Substitutions in a nanobody against a Mesotoga nucleotidyl transferase domain protein

Target sequence: MQSLDKILSVLKDEMPYFRLRYQIESLRVFGSYARGEQNKESDLDLLVRFEENANLTLIDYIDLRNELSSLLSVKIDLVDESTLKPLIGEHILREAIEI

Starting nanobody (VHH): QVQLQESGGGLVQAGGSLRLSCAASGRIGSVLAAGWYRQAPGKEREFVATINSSGNTNYADSVKGRFTISRDNAKNTVYLQMNSLKPEDTAVYYCAAIVLSASRGGRGGGLGKLYWGQGTQVTVSS

Modelled complex:
Amino acid sequence: MQSLDKILSVLKDEMPYFRLRYQIESLRVFGSYARGEQNKESDLDLLVRFEENANLTLIDYIDLRNELSSLLSVKIDLVDESTLKPLIGEHILREAIEI
Amino acid sequence: QVQLQESGGGLVQAGGSLRLSCAASGRIGSVLAAGWYRQAPGKEREFVATINSSGNTNYADSVKGRFTISRDNAKNTVYLQMNSLKPEDTAVYYCAAIVLSASRGGRGGGLGKLYWGQGTQVTVSS
């Protein structure tokens, strides 16, 4: 289980790749890792916002999740910011840590 | 085995124009996506523009309407047309590209590898 600081460092170094390959505008950590409450069985919760004109397929989304999981050696729960409902989204955005 | 080389930077008066080029060379199968980043003194490198293999483009808010990214796949070259330049556009501009190598297809799904150029200085004077 990697620390939050290590996860953020690895993601920051790779952000130019993910931004360019997957049309990502921003990527944030939320959930148990953001709160310091993770254990060895916790998924890493990531919140992604894609560029306005992004044209990603479902296969691209799956590839993104898989690459992130491989990079970080953890199961990724990848949430698209555009799908958040107002009440739940407010709580997530309040705790989310931008990479 | 892939190298990116920027050109076209220089000194220009505010309101002027420059066109940057980024030529990719080496064992290139395809360029999946390309873009431009810039870094001003004392600041973090920031996104400027991207173009993918389908021709979809995206721009930072600070350059929308003034900059245009394009690509010539036959020449493996990416361009950034910069119009209406402002002093705050002063930075080192870096080309970035996701490239599949011609001699080794790499991982399944055609994921490619990120390459960076060495940068070209753009200076916009008042």

The target is a polymerase nucleotidyl transferase domain-containing protein from Mesotoga, or possibly one domain of it. Residues are numbered sequentially along each chain, without an antibody numbering scheme. All structures and binding effects here are computed, and experiments might show otherwise.

The site combines a helical stretch of the target, around Pro16 to Arg21, with a polar loop from Glu51 to Asn55. Initially the nanobody meets the helix with Ala33 in CDR1, Thr50 in CDR2, Ile98 and Leu114 in CDR3, and framework residues Phe47 and Trp116. Its CDR2 residues Asn52, Asn56 and Asn58 face the loop. Each step modifies the running best, which begins as the starting nanobody.

Step 1, R107G/G112P, leaves predicted binding essentially unchanged. In CDR3, position 107 has no stable target contact with either side chain. Gly112 grazes target Tyr17, and proline grazes Arg21 as well, while nanobody Leu111 loses its packing against target Glu67. The starting nanobody is kept.

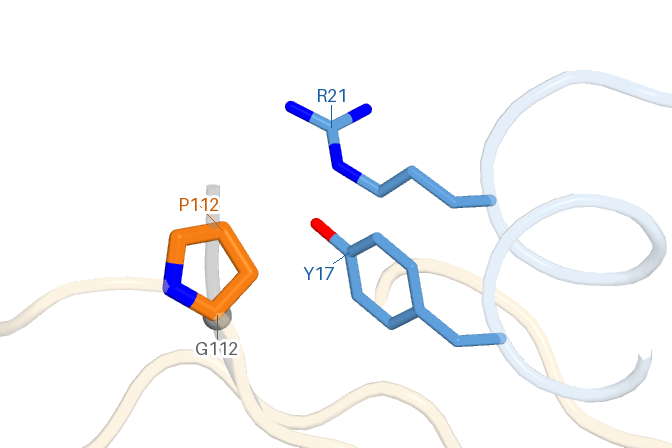
G112P beside target Tyr17 and Arg21, with the old side chain in gray, the new one in orange and target residues in blue. Each close-up shows one of several predicted models, with close polar atoms joined by dashes; the text follows the consensus of the predictions, so the two can differ.

Step 2 makes G35A/T50E, and predicted binding is greatly reduced. Nanobody Thr50 had rested against target Leu20, with Gly35 just brushing it, and the variant cannot be placed reliably on the target. A charged glutamate probably suits that nonpolar neighbor poorly, and the added methyl at position 35 may crowd it. Neither is kept.

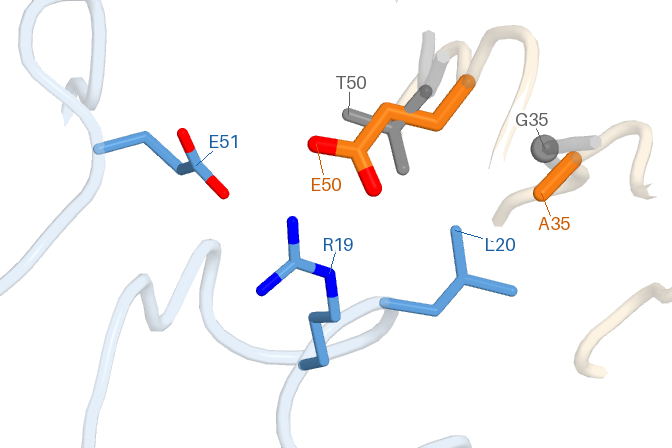
T50E and G35A with target Arg19, Leu20 and Glu51.

With A97F/G109L in step 3, predicted binding is improved. Neither new CDR3 side chain holds a contact with the target, although Ala97 had lightly touched target Leu20. Instead, framework Tyr37 now packs against that leucine, suggesting an indirect effect on how the nanobody's nonpolar face sits. This becomes the running best.

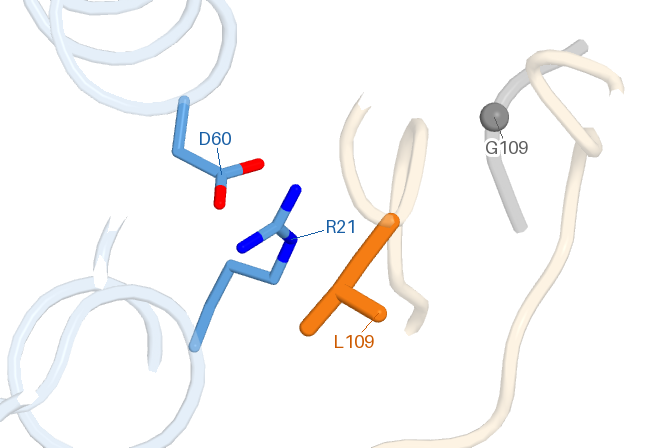
G109L, overlaid in the new pose, with target Arg21 and Asp60.

Step 4, I28S/F97A, reduces predicted binding and is dropped. Nanobody position 28 stays out of the interface. The restored Ala97 again brushes target Leu20, and Tyr37 loses its packing there, though nanobody Asn58 gains a hydrogen bond to target Glu51. This fits a supporting role for Phe97, but I28S could also contribute.

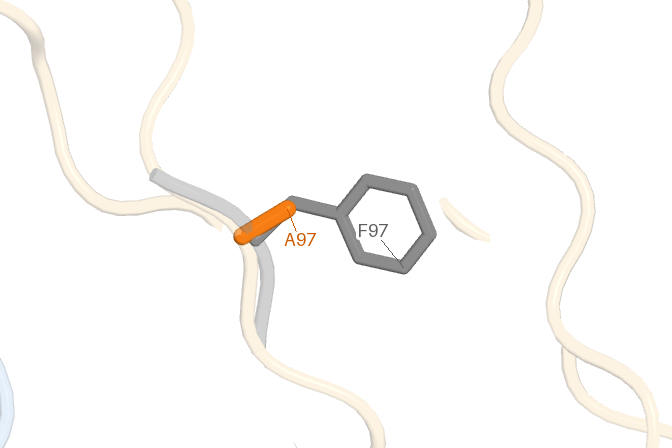
F97A, with no target residue near enough to draw.

In step 5, L32I/G35K sharply reduces predicted binding. In the running best, which stays in place, CDR1 Leu32 lies against target Arg21 and Gly35 skims Leu20. The variant has no dependable bound structure, so the cause is uncertain, but a long, charged lysine may not fit where there was no side chain.

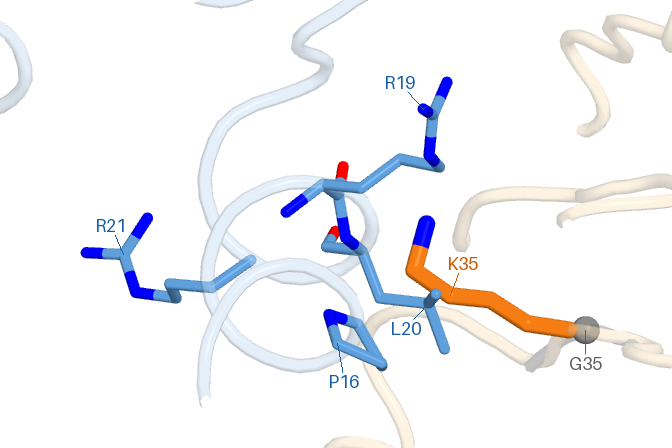
G35K, overlaid on the earlier pose, with target Pro16, Arg19, Leu20 and Arg21.

Step 6 introduces L109D/G112V, and predicted binding is much reduced. Position 109 remains without a lasting contact. The backbone of nanobody Gly112 had hydrogen-bonded to target Tyr17, which valine only grazes. Leu111 also leaves target Glu67, while Tyr37 gains a hydrogen bond to the backbone of target Pro16. Branched valine or the new charge may reshape CDR3, and the pair is discarded.

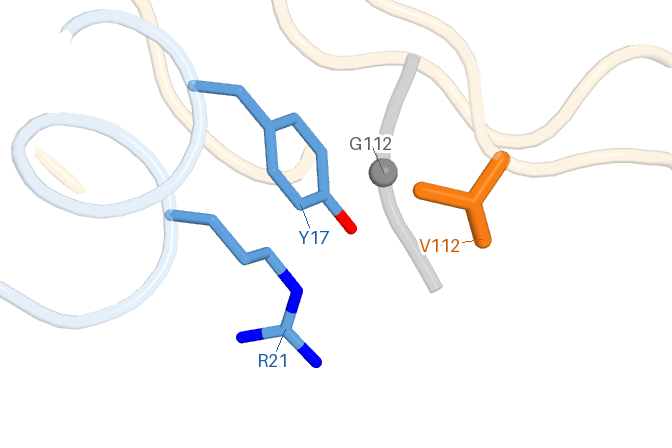
G112V next to target Tyr17 and Arg21.

G106P/G110P, in step 7, gives reduced predicted binding. Neither CDR3 glycine had a stable contact, and of the prolines only Pro110 reaches the target, just touching Asp63. Nanobody Asn58 gains a hydrogen bond to target Glu51 and Leu109 meets target Asn66, but Leu111 loses target Glu67. The prolines may restrict the loop unfavorably, and they are not kept.

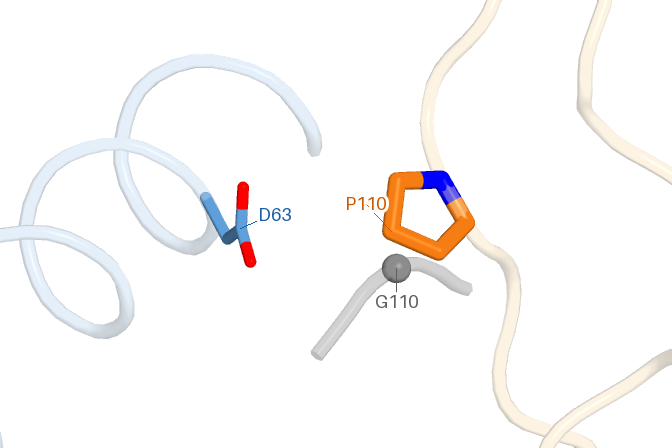
G110P, overlaid in the new pose, near target Asp63.

Step 8 brings T57A/G108V, which improves predicted binding. Neither position contacts the target steadily before or after. New hydrogen bonds appear elsewhere, from nanobody Asn52 to target Gln23, Ser54 to target Asn55, and the Leu111 backbone to target Arg21. The substitutions may help position CDR2 and CDR3, and both enter the running best.

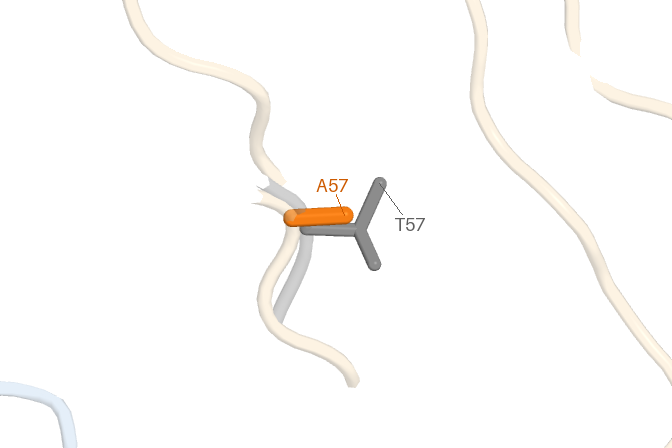
T57A, with no target residue within drawing range.

After I98V/G112P in step 9, predicted binding is improved again. The smaller Val98 keeps isoleucine's packing against target Tyr17, Leu20 and Arg21, and Pro112 lies on the Tyr17 that glycine only brushed. Nanobody Asn56 gains hydrogen bonds to target Gln23 and Asn55, while Thr50 lets go of target Leu20 and Glu51, and Asn52 of target Gln23. Since G112P brought no gain with R107G in step 1, any benefit from proline may depend on its surroundings. Both substitutions are carried forward.

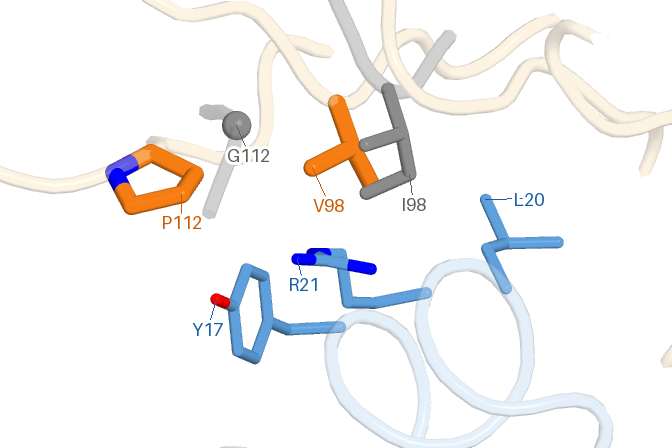
I98V and G112P with target Tyr17, Leu20 and Arg21.

Step 10, N56Y/L114N, greatly reduces predicted binding. Nanobody Asn56 had hydrogen-bonded to target Gln23, Asn53 and Asn55, whereas tyrosine finds no stable partner. Leu114 had covered target Pro16 and Tyr17, but Asn114 bonds to target Arg19, Glu51 and the Ile24 backbone, with the nanobody sitting differently. These new bonds apparently cannot replace the original fit, and the running best stands.

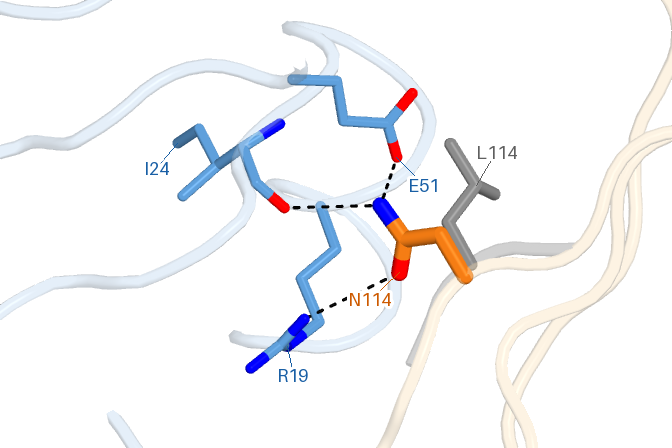
L114N, overlaid in the new pose, with target Arg19, Ile24 and Glu51.

With A57T/L114V in step 11, predicted binding is strongly reduced. In the running best, the Ala57 backbone bonds to target Asn53 and Leu114 rests on target Pro16 and Tyr17. The variant yields no reliable arrangement and is set aside. Valine may be too short to reach the helix, and threonine may disturb CDR2.

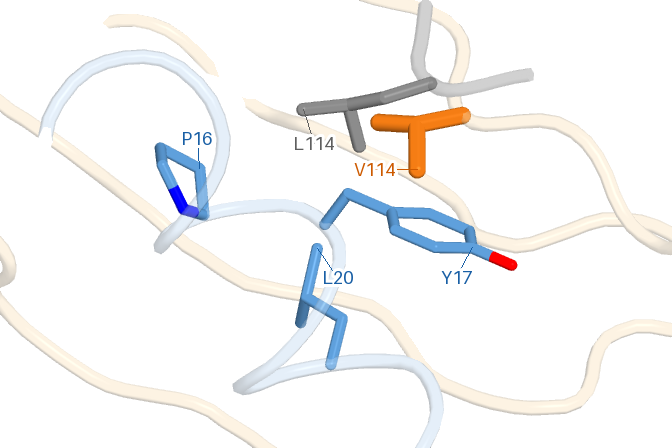
L114V beside target Pro16, Tyr17 and Leu20.

Step 12 tries L32H/G35L, with a large reduction in predicted binding. The pair replaces the nanobody leucine against target Arg21 and the glycine beside target Leu20, and no convincing complex emerges. Leucine would suit Leu20 chemically, so lack of room at position 35 is plausible, although His32 may share the responsibility. Neither is retained.

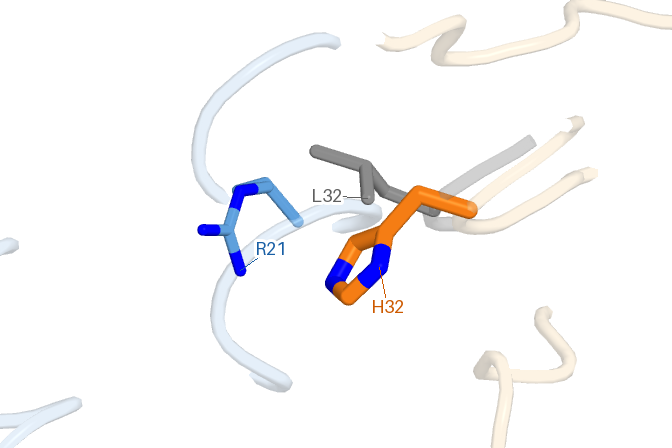
L32H, overlaid on the earlier pose, with target Arg21.

For A33I/A96I in step 13, predicted binding is again greatly reduced. Nanobody Ala33 had packed against target Leu20, with Ala96 at the edge of contact. The variant's placement is uncertain, but bulky isoleucines could overfill the space that receives this leucine. The alanines stay.

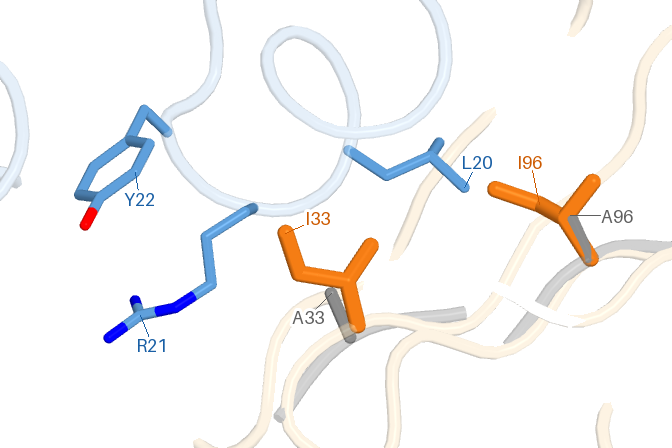
A33I and A96I, overlaid on the earlier pose, with target Leu20, Arg21 and Tyr22.

Step 14, N58D/L114V, sharply reduces predicted binding and is dropped. Nanobody Asn58 had bonded to target Gln23 and the Asn53 backbone while lying against Glu51. No trustworthy pose results, but aspartate would bring negative charge near that glutamate, and valine again shortens the side chain facing target Pro16 and Tyr17.

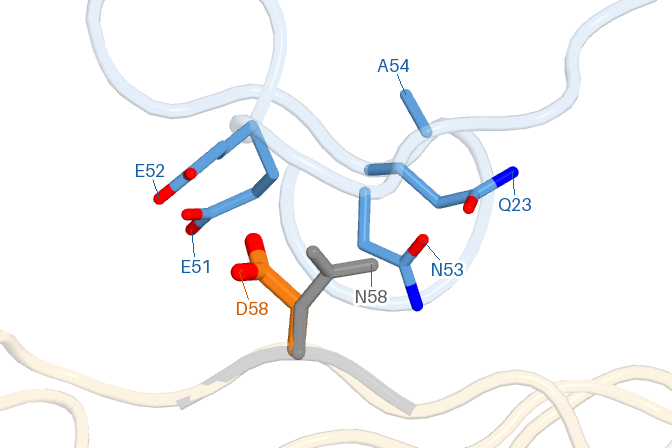
N58D, overlaid on the earlier pose, with target Gln23 and Glu51 to Ala54.

In step 15, A34E/N52D reduces predicted binding. Nanobody position 34 only skims target Leu20 with either residue. Asn52 had bonded to target Asn55, whereas Asp52 bonds to and packs against Gln23. Nanobody Ser54 also loses its bond to Asn55, and Asn56 its bonds to Gln23 and the Asn53 backbone. The new contact seems to come at its neighbors' expense, and the pair is not kept.

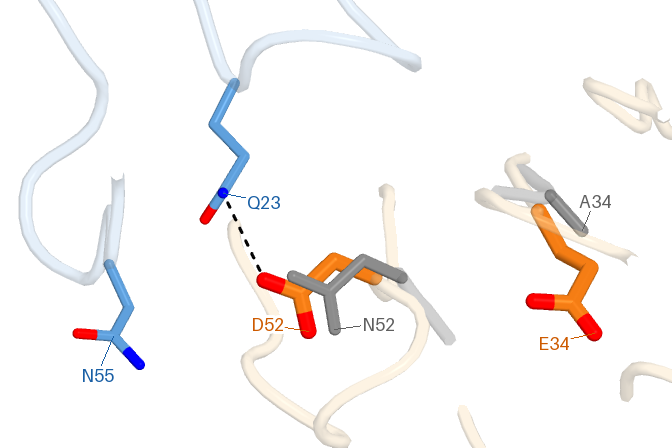
N52D and A34E with target Gln23 and Asn55.

Step 16 combines G35I/V98Y, and predicted binding is heavily reduced. Both substitutions add bulk facing the helix, where nanobody Gly35 borders target Leu20 and Val98 fits against Tyr17, Leu20 and Arg21. Crowding is a likely cause, though there is no dependable structure to confirm it. The running best is retained.

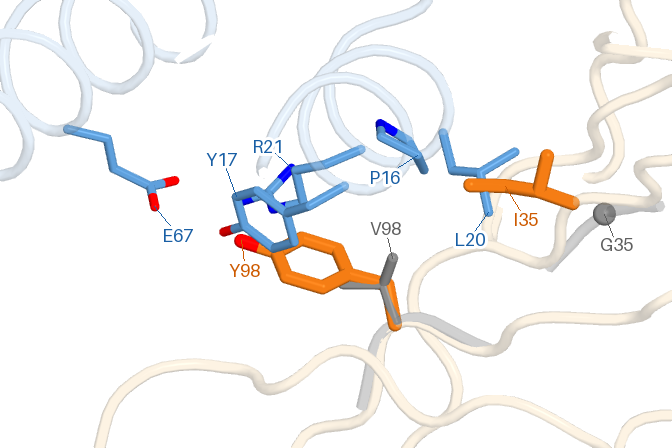
V98Y and G35I, overlaid on the earlier pose, with target Pro16, Tyr17, Leu20, Arg21 and Glu67.

N56G/P112I, in step 17, leaves predicted binding greatly reduced. Glycine lacks the amide with which nanobody Asn56 engaged target Gln23, Asn53 and Asn55, and Ile112 leans on target Arg21 instead of Tyr17. The losses spread, as Asn58 releases target Gln23, Val98 leaves target Tyr17, and framework Lys64 loses its salt bridge to target Glu52. Both halves of the interface appear disturbed, and the variant is discarded.

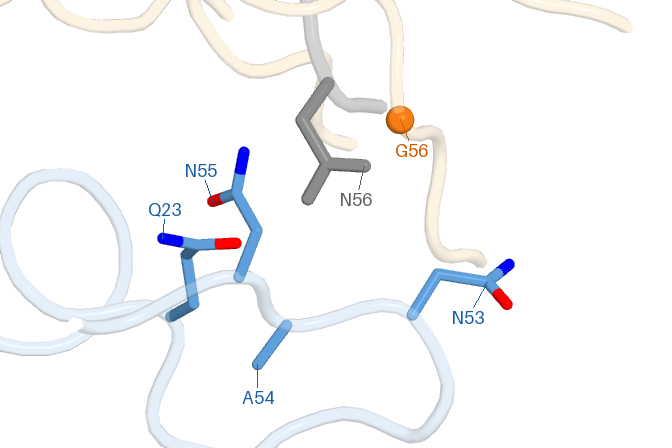
N56G with target Gln23, Asn53, Ala54 and Asn55.

With A57V/N58E in step 18, predicted binding is much reduced. Val57 only grazes target Gln23 and Asn53, losing alanine's backbone bond to the latter. Glu58 bonds to Asn53 but sits close to target Glu51, where like charges probably repel. Nanobody Asn52 and Ser54 also lose their bonds to target Asn55. Neither substitution goes forward.

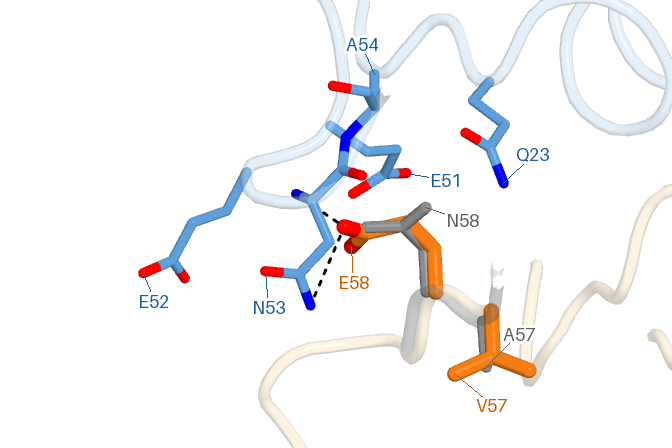
N58E and A57V with target Gln23 and Glu51 to Ala54.

Step 19 makes A33S/L114I, and predicted binding is about unchanged. Ser33 trades alanine's packing on target Leu20 for a hydrogen bond to its backbone, and nanobody Tyr37 gains one to the backbone of target Pro16. Ile114 covers target Pro16 and Tyr17 as leucine did. Keeping similar sizes seems to preserve the fit, but the running best is not replaced.

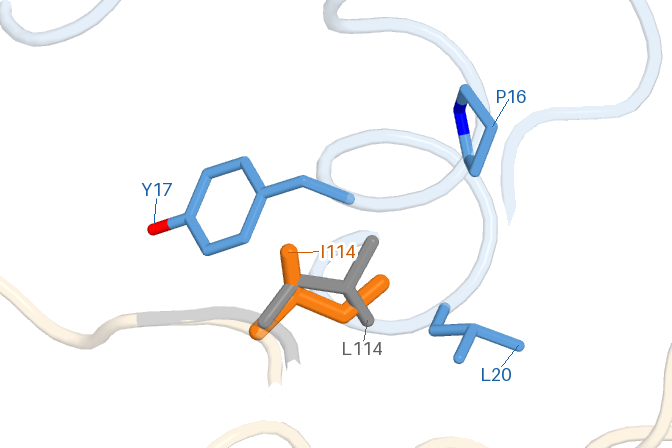
L114I beside target Pro16, Tyr17 and Leu20.

The best design overall comes from step 9 and carries T57A/A97F/I98V/G108V/G109L/G112P. Its predicted binding is greatly improved over the start, with moderate confidence in the modelled interface.

Final sequence: QVQLQESGGGLVQAGGSLRLSCAASGRIGSVLAAGWYRQAPGKEREFVATINSSGNANYADSVKGRFTISRDNAKNTVYLQMNSLKPEDTAVYYCAFVVLSASRGGRVLGLPKLYWGQGTQVTVSS

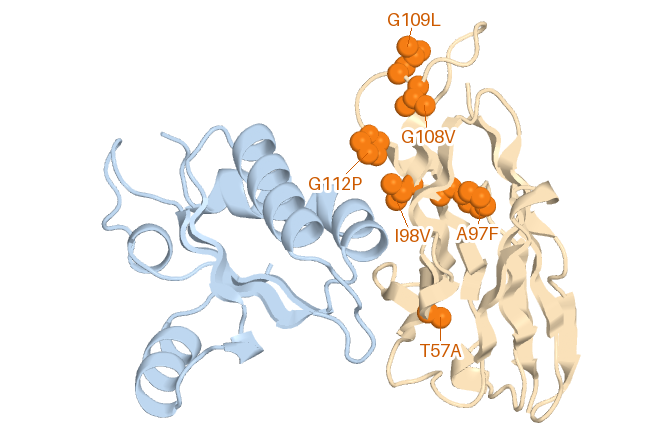
The final complex, with the target in pale blue, the nanobody in pale orange and side chains that differ from the start as orange spheres.

Against the target's helix, the predictions favor a closely fitting, mostly nonpolar surface. Nanobody Ala33, Tyr37, Phe47 and Val98 gather around target Leu20, and Leu32 rests on target Arg21. Pro112, Leu114 and Trp116 together cover target Pro16 and Tyr17. The favored designs keep glycine at 35, a small residue at 33, valine or isoleucine at 98, proline or glycine at 112, and leucine or isoleucine at 114.

Against target Gln23 and the loop from Glu51 to Asn55, the predictions favor neutral hydrogen-bonding side chains, namely nanobody Asn52, Ser54, Asn56 and Asn58. The Ala57 backbone joins this network, and Lys64 complements target Glu52. Nanobody Phe97, Val108 and Leu109 accompany predicted gains without stable contacts of their own, so positions outside the interface may matter too.

The predictions disfavor extra bulk around target Leu20, acidic residues at nanobody positions 50, 52 and 58, loss of the Asn56 amide, and a shorter or polar side chain at 114. Because every step changes a pair of residues, these preferences are inferences, best supported where a pattern recurs with different partners, as it does at position 35.